The binder covers a patch of a bacterial pyrethroid hydrolase where aromatic side chains lie among acidic residues and glutamines, spread over helices and loops. It is a 63-residue minibinder that makes contact mainly through its first and third helices. The structures here are computed, and every reported gain, loss or tie is likewise an estimate rather than a measurement.

Target sequence: MTTFALIHGAGDGAWSWHLVEAELLDRGHEVVAVDLPSDDDAAGLTQYADTVVEAIGDRDSVVVVGHSFGGFTAPLVADRTSADLLVLVAGMIPKPGEAPQDWWENSGFTALDQAQYADDDGTAQFLHDVPPELAAEAMKRERAQSQTPMGVPWPLEKWPSVPTKLLIGRDDRFFPPEFSRGVAQERLGITPDEIDGSHCVALSRPKELAERLVQYASESQAS

Starting binder: MKRLSFEKAIHLLNVRMNRFKDSVDDPEKSKEAFRDAYEFYEEYKDIDAVAILFKRFLERYKQ

Co-folded model of the target and the binder:
Amino acid sequence: MTTFALIHGAGDGAWSWHLVEAELLDRGHEVVAVDLPSDDDAAGLTQYADTVVEAIGDRDSVVVVGHSFGGFTAPLVADRTSADLLVLVAGMIPKPGEAPQDWWENSGFTALDQAQYADDDGTAQFLHDVPPELAAEAMKRERAQSQTPMGVPWPLEKWPSVPTKLLIGRDDRFFPPEFSRGVAQERLGITPDEIDGSHCVALSRPKELAERLVQYASESQAS
Amino acid sequence: MKRLSFEKAIHLLNVRMNRFKDSVDDPEKSKEAFRDAYEFYEEYKDIDAVAILFKRFLERYKQ
């Protein structure tokens, strides 16, 4: 039995995990998925991490999972809880001293040529393999993201001493696999694992994602 | 239309800036592309990454 702490990205909330949560609960695991105070101008990454750490409480056997912008929060939680494993799902990988607003250029994101999706409201970038009714619900549930954390240097002096996995969607149009492989190699010296799906695999492939998370948790315990 | 989320806005700014970069040899296309990027920046400059990226783009290409 593992506790999965599932951390949403910018514009999202705990709802974005609801299908993965159901799959993990069916497999006999616990889930912590909470709304971060991302719509609160008084809150930065430290307060986002506080929210998740408080929800985890005194649980043991924790796997921390961060999606997209949640990659800035998840390492803080993993460090503070001495998590068994940190998993980034299509996650941004921060580095010490870098503010989130600078990540886009420093990671090489701005060099990507993605003009073929220019006339889209962003849906074709993020949700292209999500069933239409579910994608429409996801857009209705979008939450505000305060700028408060964006100008503040990432607070860890080094990556947490927690085993780390990056899992990326083969069809991710926001963070293409080649881009994600480059960032992962440069910043963490790791090779991402791949899963079929878009940027939002938690909505498009929830069963497959849950199976991968359970497999990761099992492997970390056997070591 | 609903206001774009943080990540969507950064993506679409980047697309517009790259259209300009790809059109520097065509004065009419480059002027149109720059205007589009500037108008997008004016609408979304309250997003810190948008403001920073566009200002760096402007410094690089205003000369």
């Amino acid at each position: 039995m593992t506790t999965f702490a599932l951390i949403h990205g910018a514009g999202d909330g705990a709802w974005s995990w609801h299908l993965v949560e159901a799959e993990l609960l069916d497999r006999g695991h616990e889930v912590v998925a909470v709304d971060l105070p991302s719509d609160d101008d008084a809150a930065g990454l430290t307060q986002y991490a506080d929210t998740v750490v408080e929800a985890i409480g005194d649980r043991d056997s924790v796997v921390v999972v961060g999606h997209s912008f949640g990659g800035f929060t998840a390492p803080l939680v993993a460090d503070r809880t001495s998590a068994d494993l940190l998993v980034l799902v299509a996650g941004m990988i921060p580095k010490p001293g870098e503010a989130p607003q600078d990540w886009w250029e420093n990671s090489g994101f701005t060099a990507l040529d993605q003009a073929q999706y220019a006339d889209d409201d962003g849906t074709a970038q993020f949700l292209h393999d999500v069933p239409p009714e579910l994608a429409a619900e996801a857009m209705k549930r979008e939450r505000a993201q305060s700028q408060t954390p964006m100008g503040v240097p990432w607070p860890l002096e080094k990556w947490p001493s927690v085993p780390t996995k990056l899992l990326i969607g083969r069809d991710d149009r926001f963070f293409p696999p080649e881009f994600s492989r480059g960032v992962a190699q440069e910043r963490l010296g790791i090779t991402p694992d791949e899963i079929d799906g878009s940027h939002c695999v938690a909505l498009s492939r929830p069963k497959e994602l849950a199976e991968r998370l359970v497999q990761y948790a099992s492997e970390s315990q056997a070591s | 239309m609903k206001r774009l989320s943080f990540e969507k806005a950064i993506h679409l700014l980047n697309v517009r800036m790259n259209r300009f970069k790809d059109s520097v040899d065509d004065p009419e296309k480059s002027k149109e592309a720059f205007r589009d990027a500037y108008e997008f920046y004016e609408e979304y400059k309250d997003i810190d990454a948008v403001a920073i990226l566009f200002k760096r783009f402007l410094e690089r290409y205003k000369q």

Each variant is built on the best design so far, the incumbent, and compared with it. Mutated residues always belong to the binder, and the partners they touch belong to the target.

Variant 1 is p.Ser5Asp + p.Ala49Arg. Loop residue Ser5 grazes Glu142, and Ala49 in helix 3 rests against Gln101. As for this pair, the binder ends up binding far worse in the prediction. No reliable pose emerges. Aspartate may repel Glu142, or arginine may be too large for alanine's place.

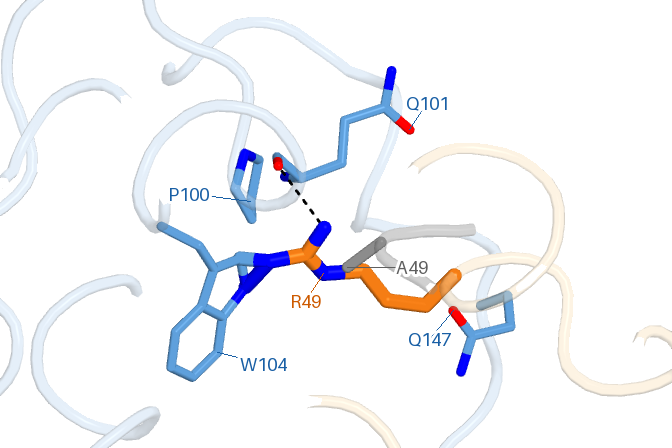
p.Ala49Arg near Gln101 and Trp104, with the old side chain gray, the new one orange and target residues blue. Dashes in these pictures mark polar contacts in a single prediction; only those that persist from model to model count as bonds in the text.

Variant 2 is p.Phe6Leu + p.Glu7Thr + p.Val15His + p.Arg60Lys. In helix 1, Phe6 contacts Ala10, Trp104 and Met150; Glu7 hydrogen-bonds to Ser68 and lies against Phe126 and Phe174; and Val15 meets Ala115 and Ala118. Arg60 in helix 3 pairs with Glu105. With these in place, the target is predicted to be engaged far worse than by the incumbent. The model finds no dependable placement, perhaps because smaller side chains at 6 and 7 underfill the aromatic patch.

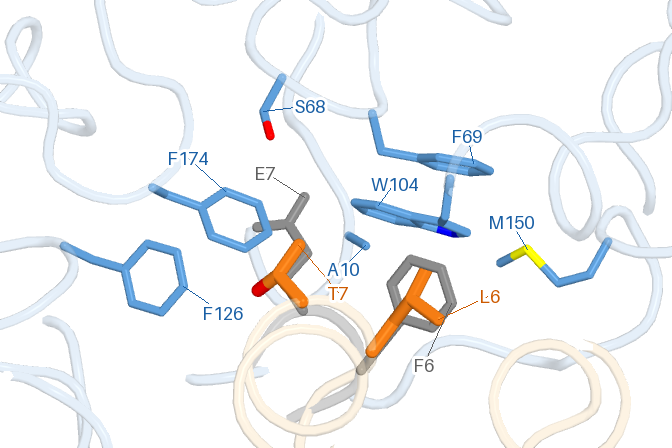
p.Phe6Leu and p.Glu7Thr with target Ser68, Trp104, Phe126 and Phe174.

Variant 3 is p.Glu7Pro + p.Val15Thr + p.Arg19Lys + p.Arg56Leu. Besides Glu7 and Val15, it replaces Arg19, which brushes Ala115 and Ala118, and Arg56, which forms salt bridges with Asp102 and Glu105. Once these are introduced, the modelled interaction weakens sharply. The pose is again uncertain. Proline, which lacks a backbone NH, could disturb helix 1.

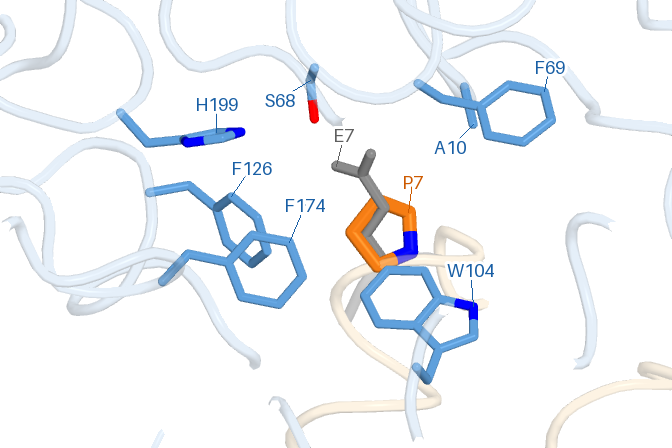
p.Glu7Pro, laid onto the earlier pose, near Ser68, Phe126 and Phe174.

Variant 4 is p.Ile10Phe + p.His11Phe. In helix 1, Ile10 touches Trp104, while His11 contacts Gln114, Gln125 and Phe174 and hydrogen-bonds to Gln125. With both mutations, predicted binding weakens. Phe10 additionally reaches Phe109 and Thr110, but Phe11 cannot make the hydrogen bond. Binder Glu7 also loses Ser68, and binder Lys2 loses Met139 and Glu142. The added bulk seems to cost more in polar contacts than it returns.

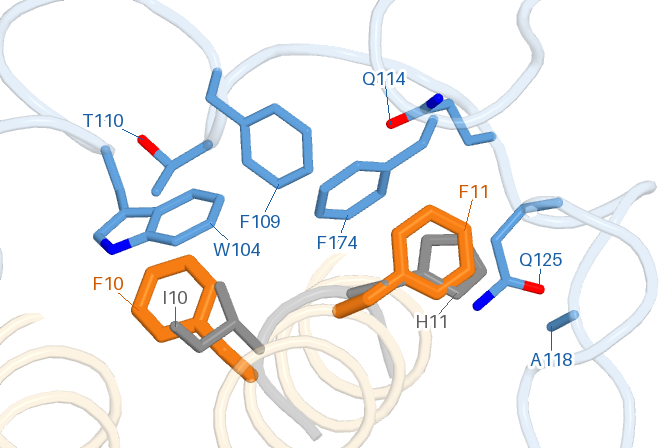
p.Ile10Phe and p.His11Phe among target Trp104, Phe109, Gln125 and Phe174.

Variant 5 is p.Glu7Asp + p.Asn18Asp. Glu7 bonds to Ser68, and Asn18, further along helix 1, to the Leu112 backbone. Here is the call for the pair: predicted binding is down. Both hydrogen bonds disappear. Asp7 stays against the two phenylalanines, and Asp18 sits near Asp113, where like charges probably repel.

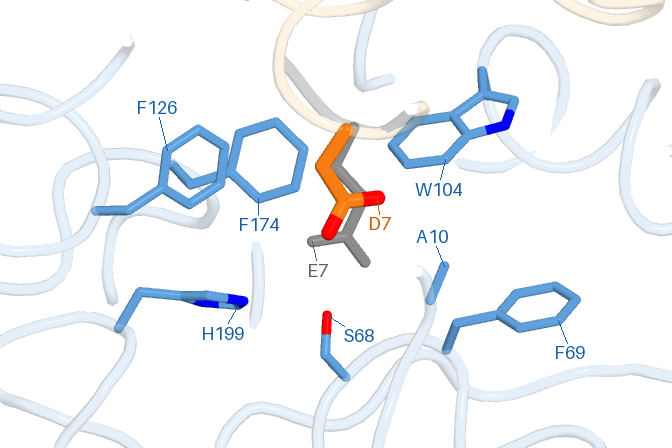
p.Glu7Asp beside target Ser68, Phe126 and Phe174.

Variant 6 is p.Leu12Ser, at a helix 1 position that leans on Ala118. As for this mutation, the binder is predicted to end up binding better, and the variant becomes the incumbent. Ser12 makes no lasting contact with the target, so the contacts do not explain the gain.

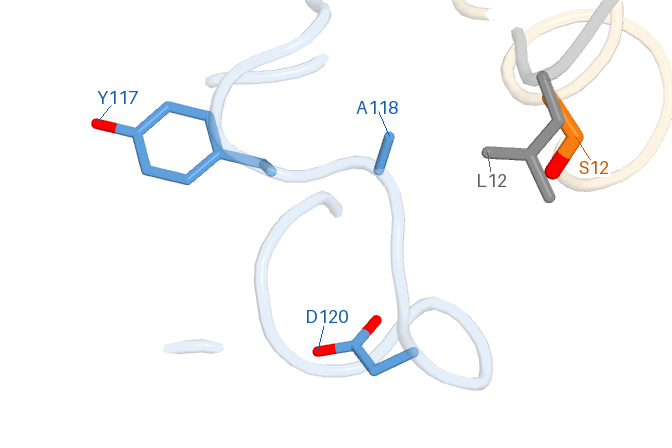
p.Leu12Ser near target Tyr117, Ala118 and Asp120.

Variant 7 is p.Asn14Met. In the incumbent, Asn14 of helix 1 lies against Phe109 and Thr110 and hydrogen-bonds to the Leu112 backbone. With methionine in place, the target is engaged better in the model, and the mutation is kept. Met14 gives up the hydrogen bond but adds contact with Gln114; its long, flexible side chain plausibly fits this partly nonpolar surface more closely. Binder His11 gains a hydrogen bond to Gln114 and binder Leu53 reaches Trp104, while binder Arg56 loses Asp102.

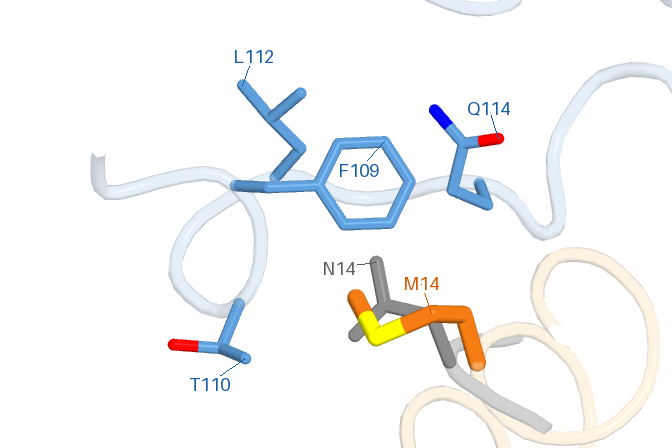
p.Asn14Met with target Phe109, Thr110, Leu112 and Gln114.

Variant 8 is p.Glu7Asp + p.Leu53Glu. Glu7 still bonds to Ser68, and Leu53 in helix 3 contacts Trp104 and Thr110. Once these are introduced, the predicted interaction weakens greatly. Asp7 misses Ser68, while Glu53 leaves Trp104 and lies near Glu105. Exchanging a nonpolar contact for charge repulsion likely adds to any cost at position 7.

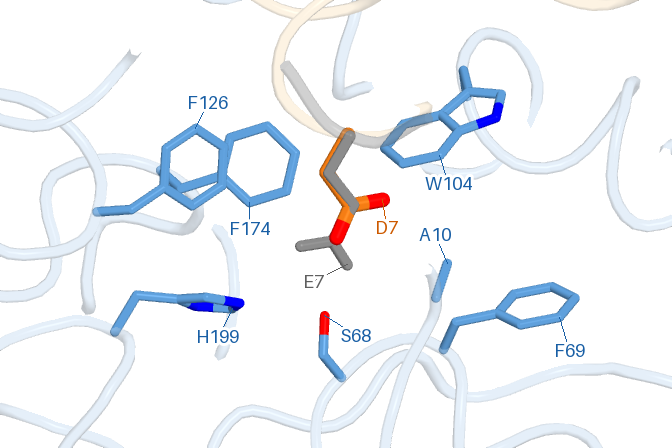
p.Glu7Asp with target Ser68, Trp104, Phe126 and Phe174.

Variant 9 is p.Ser5Leu + p.Asp46Asn + p.Ala49Leu + p.Leu53Arg. Ser5 only skims Glu142, loop residue Asp46 skims Gln147, and Ala49 skims Gln101 and Trp104; Leu53 sits against Trp104 and Thr110. With this set, computed binding weakens severely. There is no trustworthy pose to inspect, though crowding at 49 and a charge at 53 are both plausible causes.

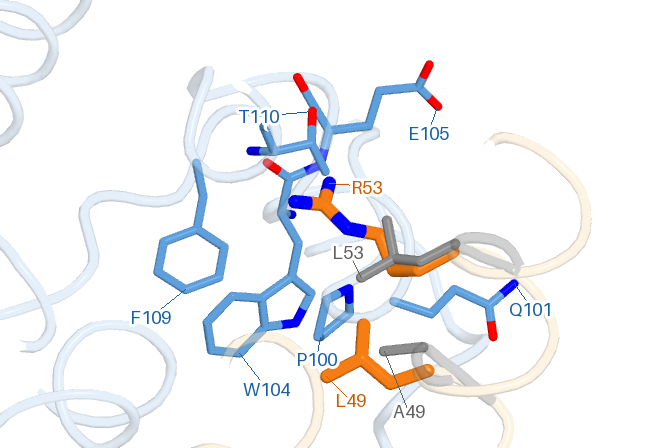
p.Ala49Leu and p.Leu53Arg, laid onto the earlier pose, near Gln101, Trp104 and Thr110.

Variant 10 is p.Ser5Leu + p.Glu7Asp + p.Ile47Ala + p.Asp48Gly. Alongside Ser5 and Glu7, it changes loop residue Ile47, which touches Gln147, and Asp48 of helix 3, which contacts Gln101 and bonds to Gln147 through its backbone. Here is the call: predicted binding is far down. Leu5 meets Gly11 and Glu142, and Asp7 keeps the Ser68 bond this time, so that bond alone is not enough. Ala47 hardly reaches Gln147 and Gly48 loses Gln101, suggesting that this edge needs side-chain coverage.

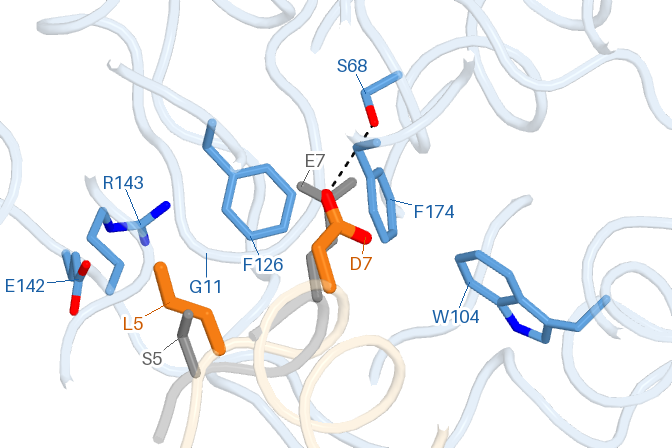
p.Ser5Leu and p.Glu7Asp with target Gly11, Ser68 and Glu142.

Variant 11 is p.Lys8Tyr + p.His11Tyr. Lys8 in helix 1 pairs with Glu142, bonds to the Asp121 backbone and touches Phe126; His11 hydrogen-bonds to Gln114 and Gln125. With both tyrosines in place, the modelled target is engaged far worse than by the incumbent. Tyr8 bonds to the backbone of Asp119 and Asp120, and Tyr11 to that of Ala115. These apparently cannot replace the salt bridge and glutamine bonds, and binder Val15 loses its contacts too.

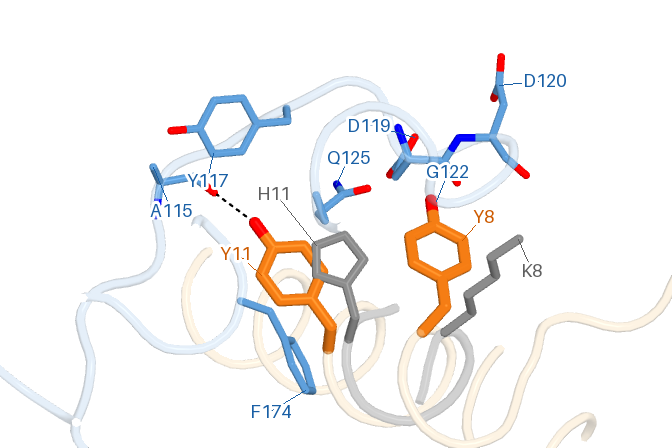
p.Lys8Tyr and p.His11Tyr near target Ala115, Asp119, Asp120 and Gln125.

Variant 12 is p.Glu7His + p.Lys8Glu + p.Asp46Glu + p.Asp48Glu. It replaces the partners of Ser68 and Glu142 in helix 1, plus two aspartates near Gln147. Once these are introduced, the computed interaction weakens drastically. His7 trades Ser68 for Trp104, while Glu46 and Glu48 behave much like their predecessors. The likeliest cause is Glu8, which turns attraction to Glu142 into repulsion.

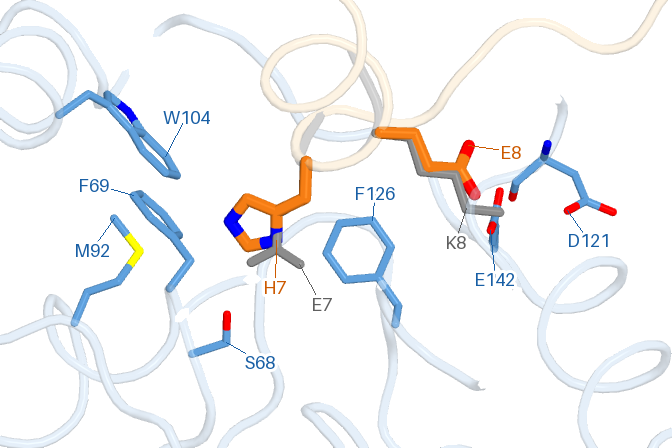
p.Glu7His and p.Lys8Glu with target Ser68, Trp104, Phe126 and Glu142.

Variant 13 is p.Asp48Ser + p.Arg56Asn. Asp48 touches Gln101 and Gln147, and Arg56 retains its salt bridge to Glu105. With this pair, predicted binding improves, and both mutations carry forward. Ser48 adds hydrogen bonds to both glutamines, while Asn56 scarcely reaches Glu105 and binder His11 loses its Gln125 bond. The new bonds may outweigh those losses, although neither mutation is tested alone.

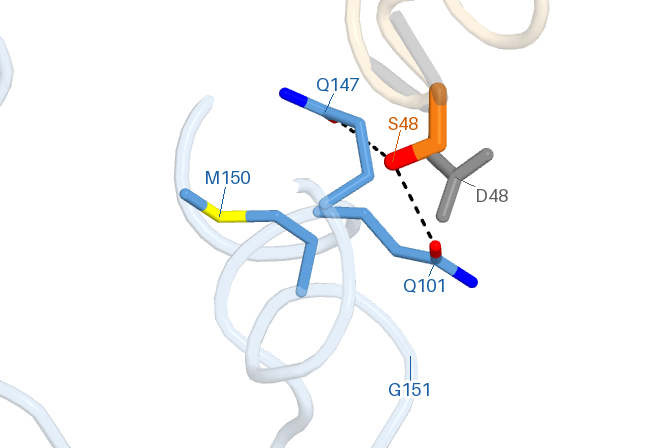
p.Asp48Ser beside target Gln101 and Gln147.

Variant 14 is p.Glu7Arg + p.Arg60Gln. Glu7 contacts Ser68, Phe126 and Phe174, and Arg60 pairs with Glu105. As for these mutations, the binder ends up binding far worse in the model. Arg7 finds a salt bridge with Asp12 but leaves Ser68 and Phe174, and Gln60 loses Glu105. The pose shifts, pulling binder Phe6 off Met150 and binder Lys8 off Phe126, perhaps to accommodate the long arginine.

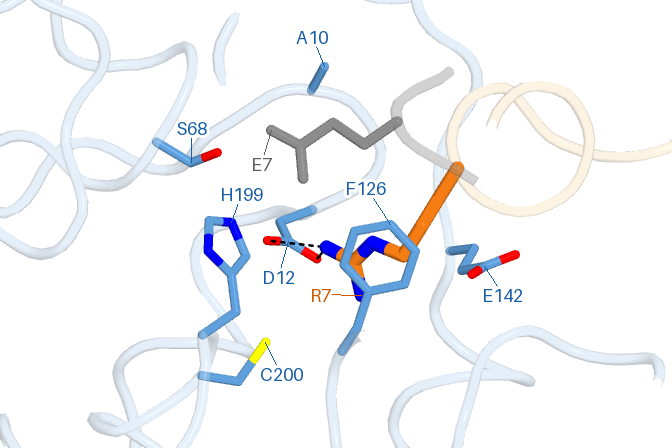
p.Glu7Arg with target Asp12, Ser68 and Phe126.

Variant 15 is p.Glu7Leu + p.Asp22His + p.Asp46Glu + p.Ser48Phe. Glu7 bonds to Ser68, Asp22 in helix 1 sits near the like-charged Asp113, Asp46 grazes Gln147, and Ser48 bonds to Gln101 and Gln147. With these in place, the target is predicted to be engaged better, giving a new incumbent. Leu7 forgoes Ser68 and nestles against Trp104, Phe126 and Phe174, plausibly sparing the cost of burying a charge. His22 hydrogen-bonds to Asp113, and Glu46 remains peripheral. Phe48 exchanges serine's side-chain bonds for contact with both glutamines and Met150. No single mutation can be credited.

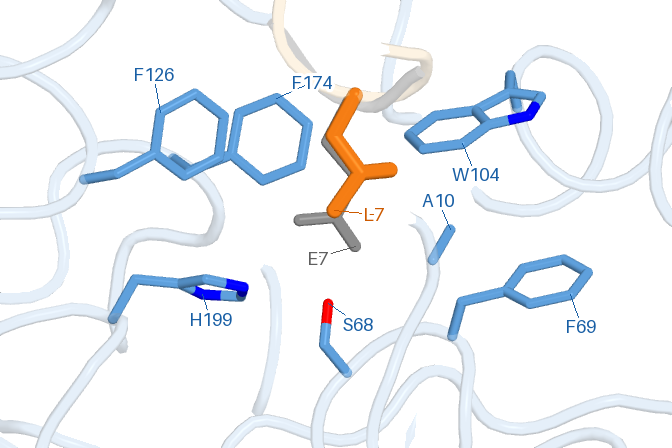
p.Glu7Leu among target Ser68, Trp104, Phe126 and Phe174.

Variant 16 is p.Met14Gln + p.Val24Ile + p.Phe48Ser + p.Leu53Ile. Met14 spans Phe109, Thr110, Leu112 and Gln114; loop residue Val24 has no steady partner; Phe48 covers Gln101, Gln147 and Met150; and Leu53 touches Trp104 and Thr110. Once these are introduced, the predicted interaction persists about unaltered, and the incumbent stays. Gln14 bonds to the backbone of Thr110 and Leu112, Ile24 stays clear, Ser48 regains its glutamine bonds, and Ile53 keeps leucine's partners. Hydrogen bonds may be compensating for lost packing.

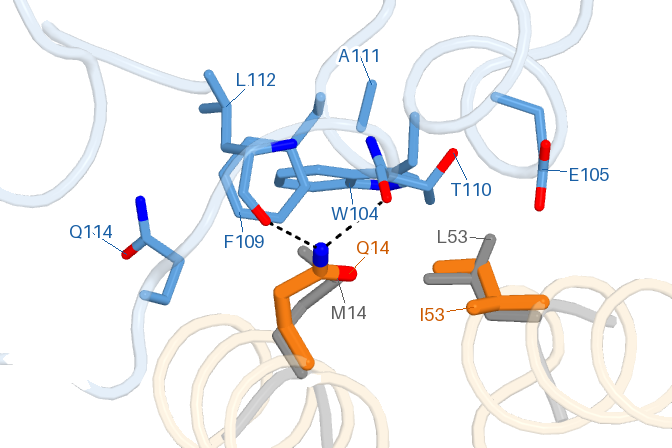
p.Met14Gln and p.Leu53Ile near target Trp104, Phe109, Thr110 and Leu112.

The best design is variant 15, with a confidently modelled interface and far better predicted binding than the start. It carries p.Glu7Leu + p.Leu12Ser + p.Asn14Met + p.Asp22His + p.Asp46Glu + p.Asp48Phe + p.Arg56Asn.

Final binder: MKRLSFLKAIHSLMVRMNRFKHSVDDPEKSKEAFRDAYEFYEEYKEIFAVAILFKNFLERYKQ

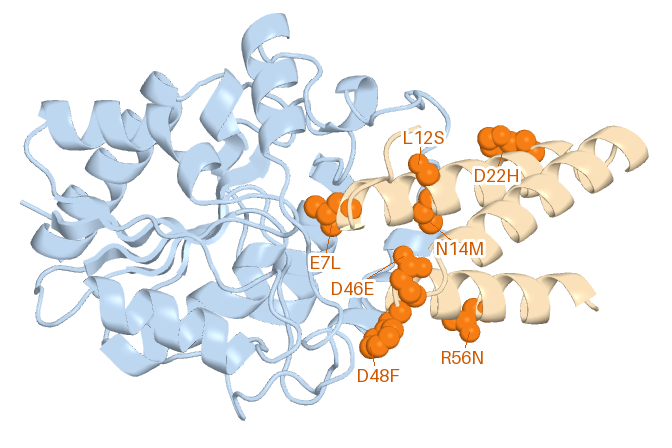
The final complex, with the target pale blue, the binder pale orange and side chains that differ from the start as orange spheres.

The predictions favor a nonpolar core of binder Phe6, Leu7, Ile10 and Leu53 around target Trp104, with Leu7 also meeting Phe126 and Phe174. Beside it they favor binder Lys8 pairing with target Glu142, His11 hydrogen-bonding to Gln114, and Val15 resting on Ala115 and Ala118. Binder position 14 suits a long uncharged side chain along target Phe109 to Gln114, and position 48 takes phenylalanine or serine against Gln101 and Gln147. Neutral hydrogen-bonding residues suit binder positions 18 and 22, and serine is preferred to leucine at 12.

The predictions disfavor acids at binder positions 8, 18 and 53, which face target carboxylates. They also argue against larger rings at 11, bulk at 49, trimming 47 and 48 together, and proline, aspartate or arginine at 7. Each of these warnings is an inference from variants carrying several mutations.